# Side-chain swaps in a minibinder against a DUF4178 protein

The starting design is a 63-residue minibinder that lays its third helix across the strands of a DUF4178 domain-containing protein from Chloroflexota. All structures and binding effects here are computed, and none has been tested experimentally.

Target: MSLKNRLLGRKNRTAQWQKEPALPLVVDLDKHALCGVSIGGHIDQLSGLGPSENIYNDSGIYYYLKQGFYLIADNDLLETLIFRLLPDEDSRPFTGLWRYQGRNLSISEQTTPKDMRWACGDPYHEFVEDETEILWFYEFPGVEWQVSWRADGLLESVEIGIPELAYPEARALYGVKNPWPF

Starting binder: MIEKILANLDEFLELLSKQSKQTRRSFKKALKKEFGFKSSEISNRDFNYFFEEYRIYLRRIRK

Predicted complex (target, then binder):
Amino acid sequence: MSLKNRLLGRKNRTAQWQKEPALPLVVDLDKHALCGVSIGGHIDQLSGLGPSENIYNDSGIYYYLKQGFYLIADNDLLETLIFRLLPDEDSRPFTGLWRYQGRNLSISEQTTPKDMRWACGDPYHEFVEDETEILWFYEFPGVEWQVSWRADGLLESVEIGIPELAYPEARALYGVKNPWPF
Amino acid sequence: MIEKILANLDEFLELLSKQSKQTRRSFKKALKKEFGFKSSEISNRDFNYFFEEYRIYLRRIRK
Repeated sequence: MSLKNRLLGRKNRTAQWQKEPALPLVVDLDKHALCGVSIGGHIDQLSGLGPSENIYNDSGIYYYLKQGFYLIADNDLLETLIFRLLPDEDSRPFTGLWRYQGRNLSISEQTTPKDMRWACGDPYHEFVEDETEILWFYEFPGVEWQVSWRADGLLESVEIGIPELAYPEARALYGVKNPWPF
Repeated sequence: MIEKILANLDEFLELLSKQSKQTRRSFKKALKKEFGFKSSEISNRDFNYFFEEYRIYLRRIRK
């Protein structure tokens, strides 16, 4: 539960969701979807996930950190999926299934940048900040993947969402020289 | 400490949005510098909440 909502006491919409005991966590990279729900879909279609870990947070951020992911919605429409591959004190690594172009991908903290380029191709843009974190941006019509690498090359996270780099101001801030392809 | 951050968050995020400090690490450094806290005073869960609020803020002002 976030500090903000602990003060307000309001439950979020997931509080009433009924968890499906055998729901496989499948990420479809062609459809940019979790469990069949694409970016832009209504999050109630994910009700089989059950209540979020932060039921008293009504900001649109829904934690499933014991399963290695969280999601962000705007007006109950899925805006961003964040999959954590490196564990920390609050999050287990995501161990769901990844599908892309008819293949099952093996994505984990041990996936190297070379493995990712082989599986998914070259990113549209790479952003490096002080050798501490490396972000790769993949761009599709209406969708962007952000792949985050720790400085030692371990895969921290994969994010699927609406394109941040669709906006010229964001492209300027990230140092993007390539023209926006859409 | 958390309450102080929450009370000043919107102003801080607005100022930060005009810089090329978009990564998790750069945000963490900026937050620590602005509010003067030690890593042990904020859990990773609460820090991640502030970072995601920043990401949401950026998306909203760009729409």

On helix 3, binder Ile56 rests against target Ile61 and Ile72, while binder Arg55 and Arg60 pair with acidic side chains. Binder Thr23, just before helix 2, meets target Phe127 and Glu129. Every swap alters the binder, and each variant is compared with the reference, the best design so far.

## p.Arg24Lys

What does lysine do at position 24 in helix 2?

Prediction: Modeled affinity rises sharply, making this the reference. Arginine sits near the like-charged target Arg84, whereas lysine forms a salt bridge with target Glu133. Replacing repulsion with attraction probably helps, though the pose and other contacts also shift.

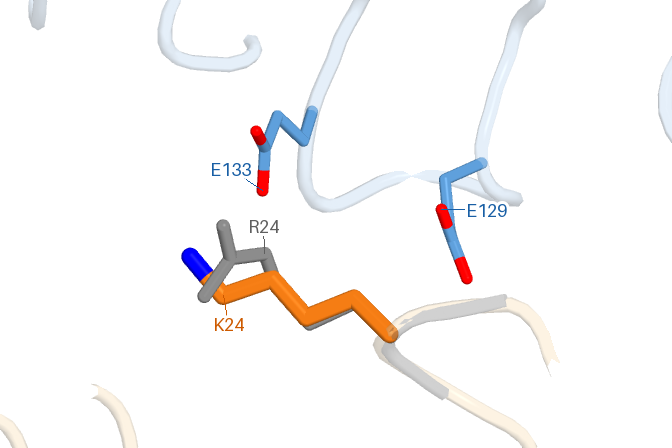
p.Arg24Lys near target Glu129 and Glu133, old binder overlaid on the new pose (old side chain gray, new orange, target blue). Here and below, any dashes link polar atoms that lie close in one sampled model; the discussion ignores those that don't recur across predictions.

## p.Arg45Lys, p.Arg62Ile

How does helix 3 respond to replacing two arginines?

Prediction: The variant badly underperforms in silico. In the reference, Arg45 pairs with target Asp90 and Arg62 leans on target Tyr167. No reliable pose emerges, and neither swap can be singled out.

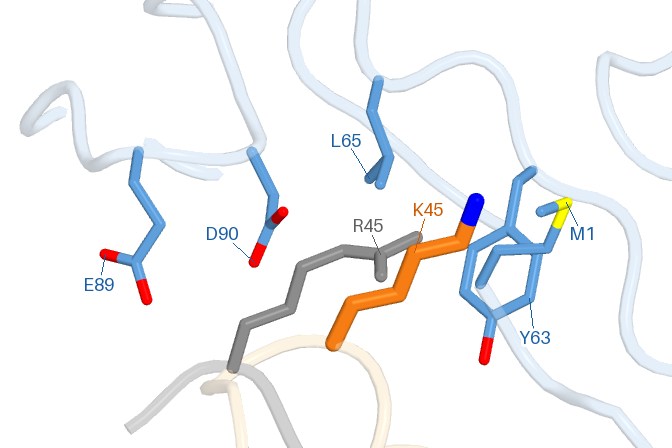
p.Arg45Lys near target Leu65, Glu89 and Asp90.

## p.Gln22Asn, p.Glu53Asp, p.Arg55Met

What follows from one loop swap and two in helix 3?

Prediction: Computed affinity falls steeply. Originally, Gln22 grazes target Leu173, Glu53 hydrogen-bonds to target Ser59, and Arg55 bridges target Glu159 and Glu164. Methionine cannot form salt bridges, which may contribute, but the new placement is uncertain.

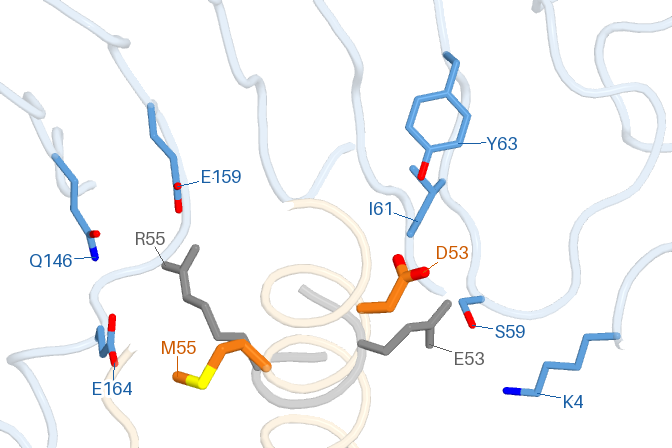
p.Arg55Met and p.Glu53Asp, overlaid on the earlier pose, near target Ser59, Glu159 and Glu164.

## p.Arg55Lys

How does lysine compare with arginine at this helix 3 site?

Prediction: It is far inferior by the score. Lysine keeps the salt bridge to target Glu159 but loses target Glu164. Arginine's broader charged group seems better suited to spanning both acids.

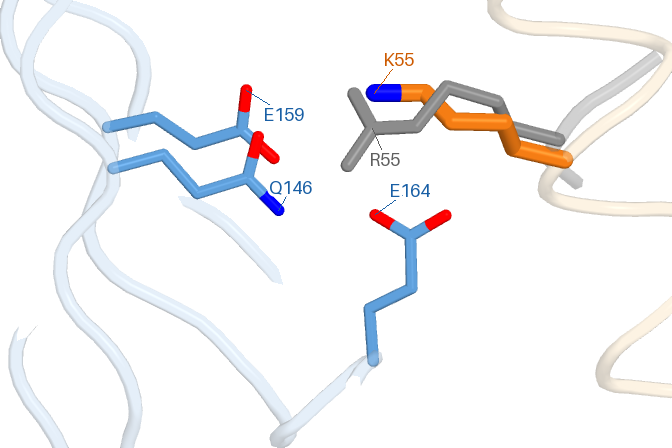
p.Arg55Lys near target Gln146, Glu159 and Glu164.

## p.Glu53Leu

What if position 53 in helix 3 turns hydrophobic?

Prediction: The swap is predicted to diminish binding greatly. Leucine trades a hydrogen bond with target Ser59 for packing against target Leu7 and Ile61. The binder shifts, parting its Lys21 from target Glu164 and bringing its Lys24 near target Arg84, which may outweigh the new packing.

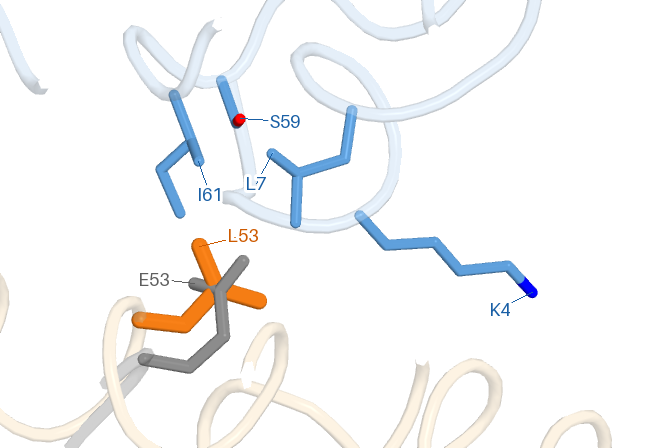
p.Glu53Leu near target Leu7, Ser59 and Ile61.

## p.Asp10Ala

Does removing a charge from helix 1 matter?

Prediction: The score is essentially unchanged, and the reference stays. Aspartate pairs with target Lys4, while alanine finds no lasting partner, so that bridge appears dispensable.

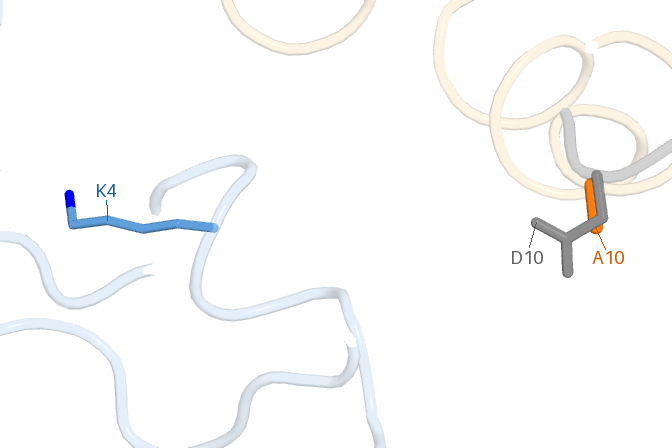
p.Asp10Ala near target Lys4.

## p.Leu6Asp

And adding a charge to helix 1?

Prediction: This variant underperforms heavily in silico. Leucine nestles against target Ser2 and Leu3; aspartate holds neither. The spot apparently favors a nonpolar side chain.

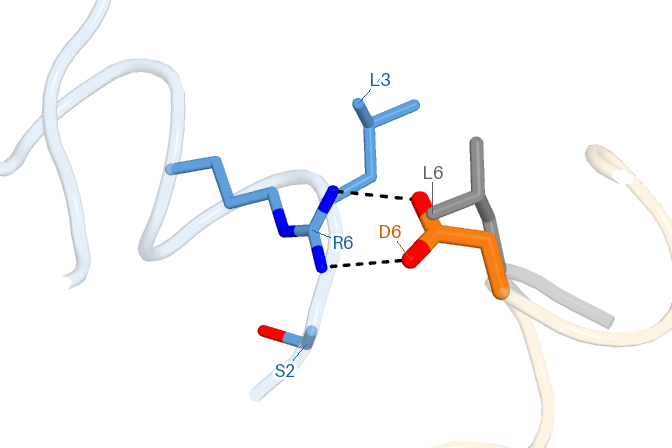
p.Leu6Asp near target Ser2, Leu3 and Arg6.

## p.Lys21Pro, p.Gly36Asn, p.Arg60Lys

How do two loop swaps combine with lysine in helix 3?

Prediction: The combination is far inferior by the score. In the reference, Lys21 pairs with target Glu164, Arg60 bridges target Asp74 and Glu79, and binder Gly36 lacks a stable partner. The variant cannot be placed reliably, leaving the cause open.

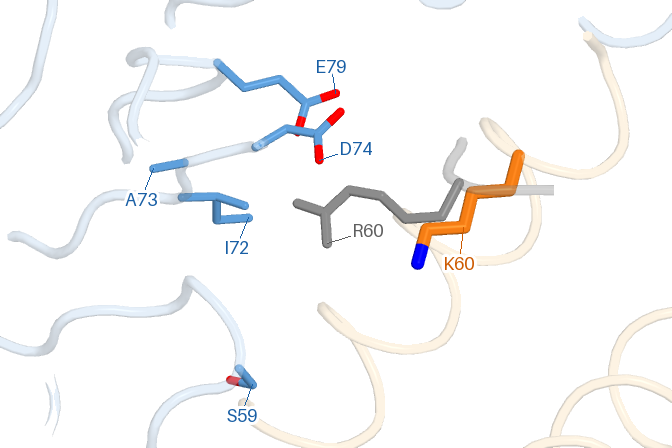
p.Arg60Lys near target Ala73, Asp74 and Glu79.

## p.Ser43Arg, p.Glu53His, p.Lys63Met

What about swaps before, within and after helix 3?

Prediction: Expected affinity falls a long way. Beforehand, Ser43 brushes target Glu89, Glu53 hydrogen-bonds to target Ser59, and Lys63 pairs with target Asp74 and Glu79. Methionine removes that positive charge, but the new contacts are too uncertain to assign blame.

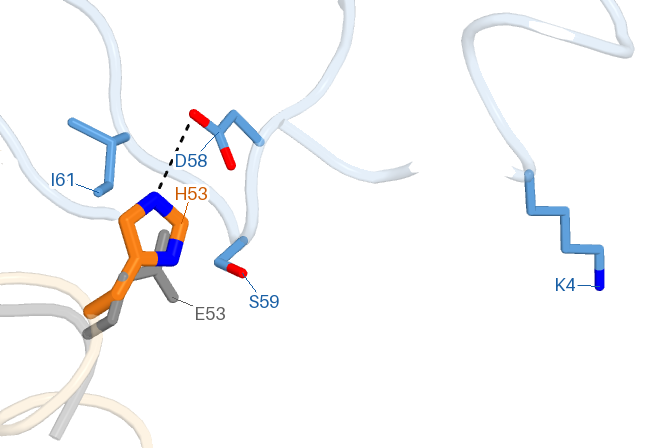
p.Glu53His near target Asp58, Ser59 and Ile61.

## p.Arg55Lys, p.Arg62Val

How does lysine at 55 fare with valine farther along helix 3?

Prediction: The pair strongly underperforms in silico. Valine preserves arginine's packing against target Tyr167, but the pose moves and binder position 55 loses both salt bridges. This fits the result for p.Arg55Lys alone.

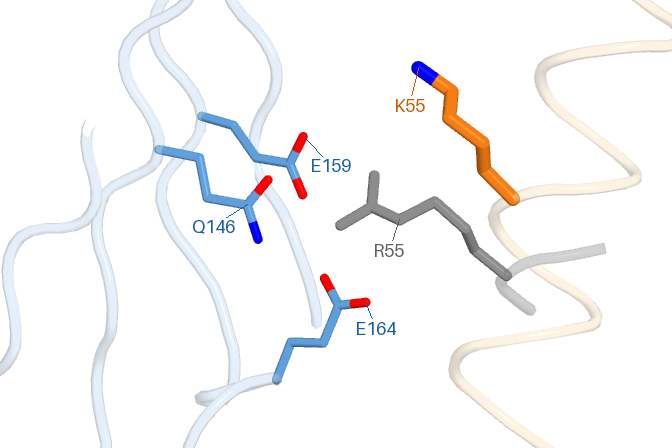
p.Arg55Lys beside target Gln146, Glu159 and Glu164.

## p.Arg45His, p.Glu53Lys

What do histidine and a charge reversal do in helix 3?

Prediction: They are predicted to boost binding, and both enter the reference. Histidine replaces the salt bridge to target Asp90 with a hydrogen bond. Lysine retains the hydrogen bond to target Ser59 and adds a salt bridge to target Asp58. Positive charge plausibly suits that acidic loop, although neither swap is tested alone.

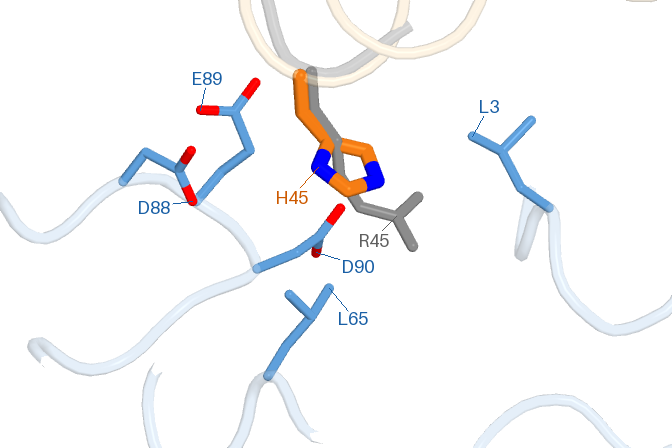
p.Arg45His near target Leu65, Glu89 and Asp90.

## p.Ser26Arg, p.Ile56Phe

What happens with bulkier residues in helices 2 and 3?

Prediction: Modeled affinity falls sharply, with no convincing pose. In the reference, Ser26 only skims target Glu129, while Ile56 sits against target Ser59, Ile61 and Ile72. Phenylalanine may crowd that patch, though the arginine could also be responsible.

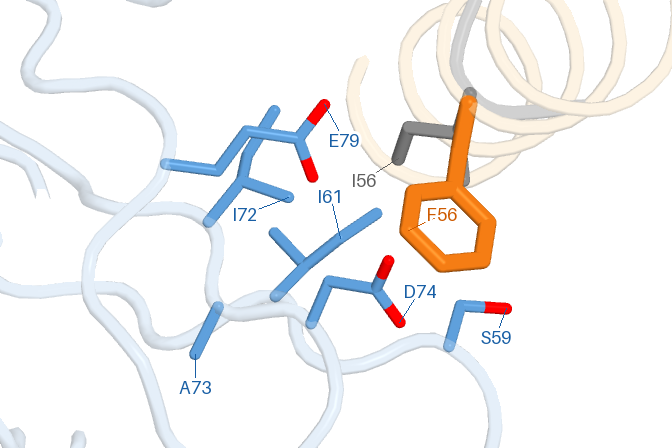
p.Ile56Phe near target Ser59, Ile61 and Ile72.

## p.Ser20Asn, p.Thr23Ile, p.Arg59Asn

Where do two loop swaps and an amide in helix 3 lead?

Prediction: The result is much inferior by the score. Ser20 had scant contact with target Glu169, but Thr23 hydrogen-bonds to target Glu129 and Arg59 pairs with target Glu79. Losing the hydroxyl and the charge could both matter, though the variant's pose is unresolved.

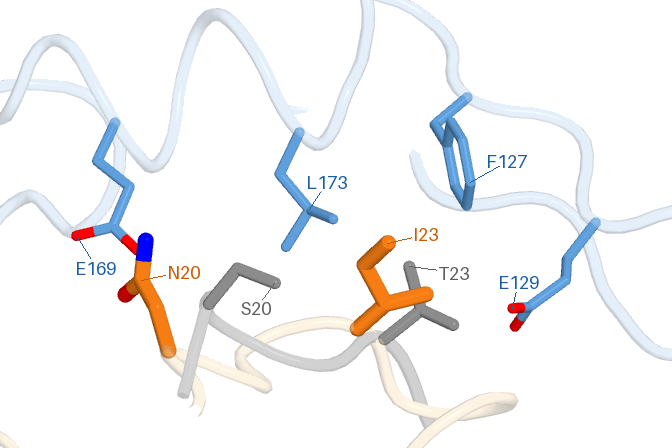
p.Thr23Ile and p.Ser20Asn, overlaid on the earlier pose, near target Phe127, Glu129 and Glu169.

## p.Ser43Asn, p.Tyr49Lys, p.Arg60Asn

How do these polar replacements in and before helix 3 perform?

Prediction: They underperform by a wide margin in silico, yielding no dependable pose. Ser43 hardly meets target Glu89, whereas Tyr49 hydrogen-bonds to target Asp58 and Arg60 bridges target Asp74 and Glu79. The helix swaps therefore seem the likelier causes.

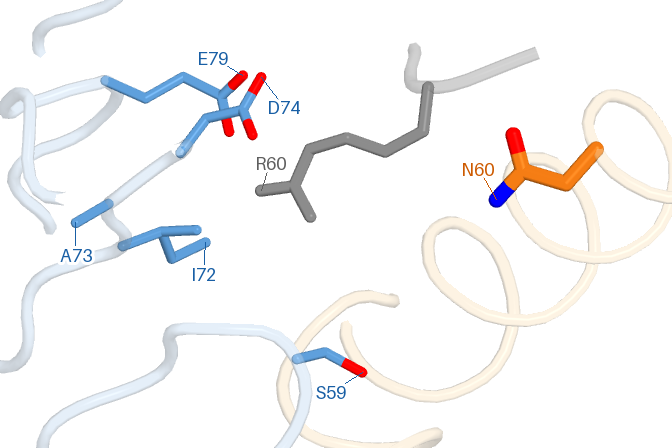
p.Arg60Asn, overlaid on the earlier pose, near target Asp74 and Glu79.

## p.Leu13Ile, p.Glu52Leu

What comes of isoleucine in helix 1 and leucine in helix 3?

Prediction: Computed affinity holds about level, so the reference stands. Neither residue at 13 steadily engages the target. At 52, leucine gives up a hydrogen bond to target Tyr70, adds packing with target Ile61 and removes a like charge near target Glu159. These effects may cancel.

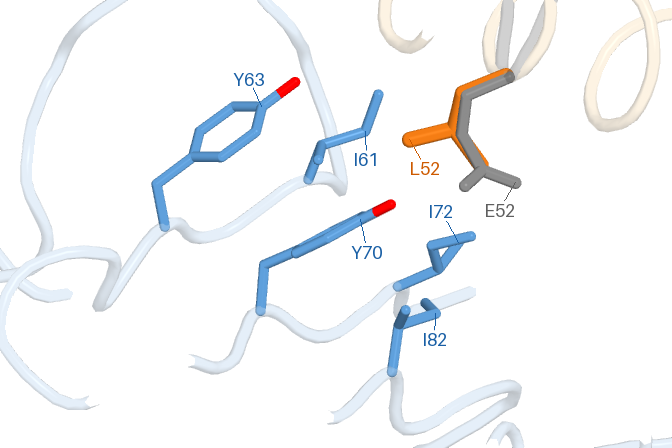
p.Glu52Leu near target Ile61, Tyr70 and Ile72.

## p.Lys21Pro, p.Gln22Leu, p.Lys28Tyr

What if helix 2 and its preceding loop become less polar?

Prediction: The variant is superior by the score and becomes the reference. Proline keeps lysine's packing against target Glu169 and Leu173 but loses the bridge to target Glu164. Position 22 still grazes target Leu173, and position 28 remains unengaged. Binder Arg55 gains a hydrogen bond to target Gln146, yet the contacts do not clearly explain the improvement.

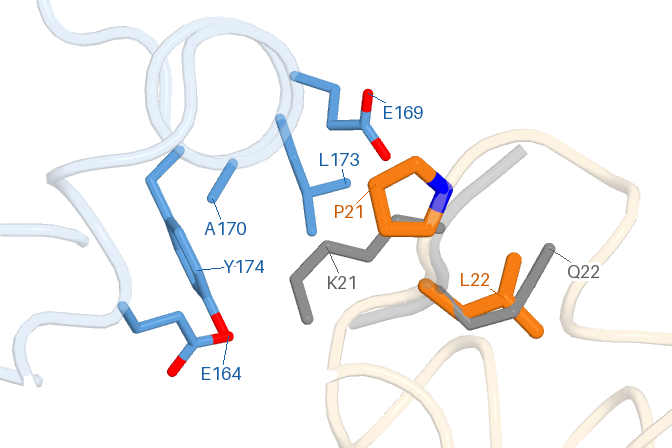
p.Lys21Pro and p.Gln22Leu near target Glu164, Glu169 and Leu173.

## p.Ser43Arg

What does this swap in the loop before helix 3 do alone?

Prediction: It is predicted to diminish binding substantially. Serine lightly touches target Glu89, but arginine finds no steady partner. Binder Pro21 and Thr23 also lose their packing against target Leu173, suggesting an indirect effect.

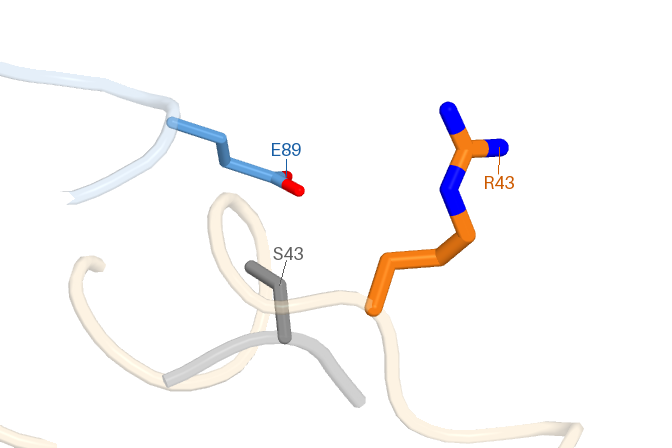
p.Ser43Arg near target Glu89.

## p.Arg25Asp

How does a charge reversal in helix 2 fare?

Prediction: Modeled affinity falls. Arginine engages target Glu129 and pairs with target Asp130, whereas aspartate merely brushes target Thr132. Those two acids probably repel it.

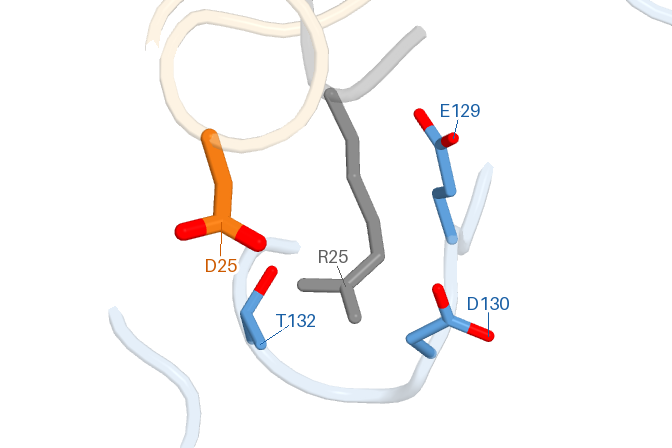
p.Arg25Asp near target Glu129, Asp130 and Thr132.

## What this target wants from a binder

The best design carries p.Lys21Pro, p.Gln22Leu, p.Arg24Lys, p.Lys28Tyr, p.Arg45His and p.Glu53Lys. It far outperforms the start in silico and has a confidently modeled interface.

Final binder: MIEKILANLDEFLELLSKQSPLTKRSFYKALKKEFGFKSSEISNHDFNYFFEKYRIYLRRIRK

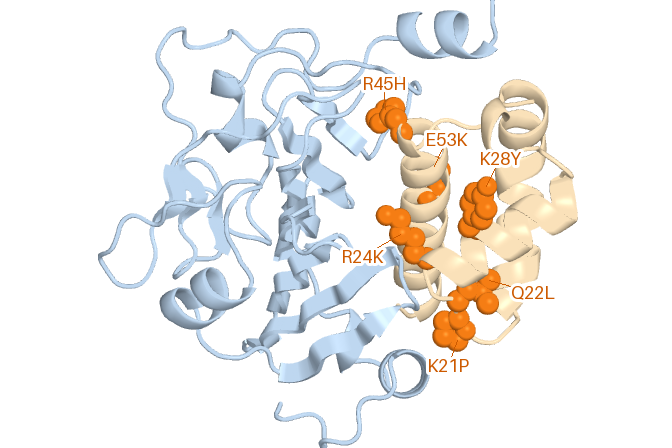
The final complex, with target pale blue, binder pale orange and changed side chains as orange spheres.

The predictions favor a compact hydrophobic contact surrounded by positive charges. Binder Ile56 covers target Ile61 and Ile72. Around it, binder Lys53, Arg55, Arg59 and Arg60 meet target acids, with the clearest case for arginine at 55. Binder His45 and Tyr49 add ring packing against target Tyr56, while position 52 appears to accept glutamate or leucine.

At the second patch, the models favor binder Pro21 and Thr23 against target Leu173, lysine at 24 and arginine at 25. They disfavor aspartate at 6 or 25, arginine at 43, leucine at 53 and lysine at 55. Enlarging binder Ile56 or replacing its Arg60 also looks risky, though that evidence comes only from combined swaps.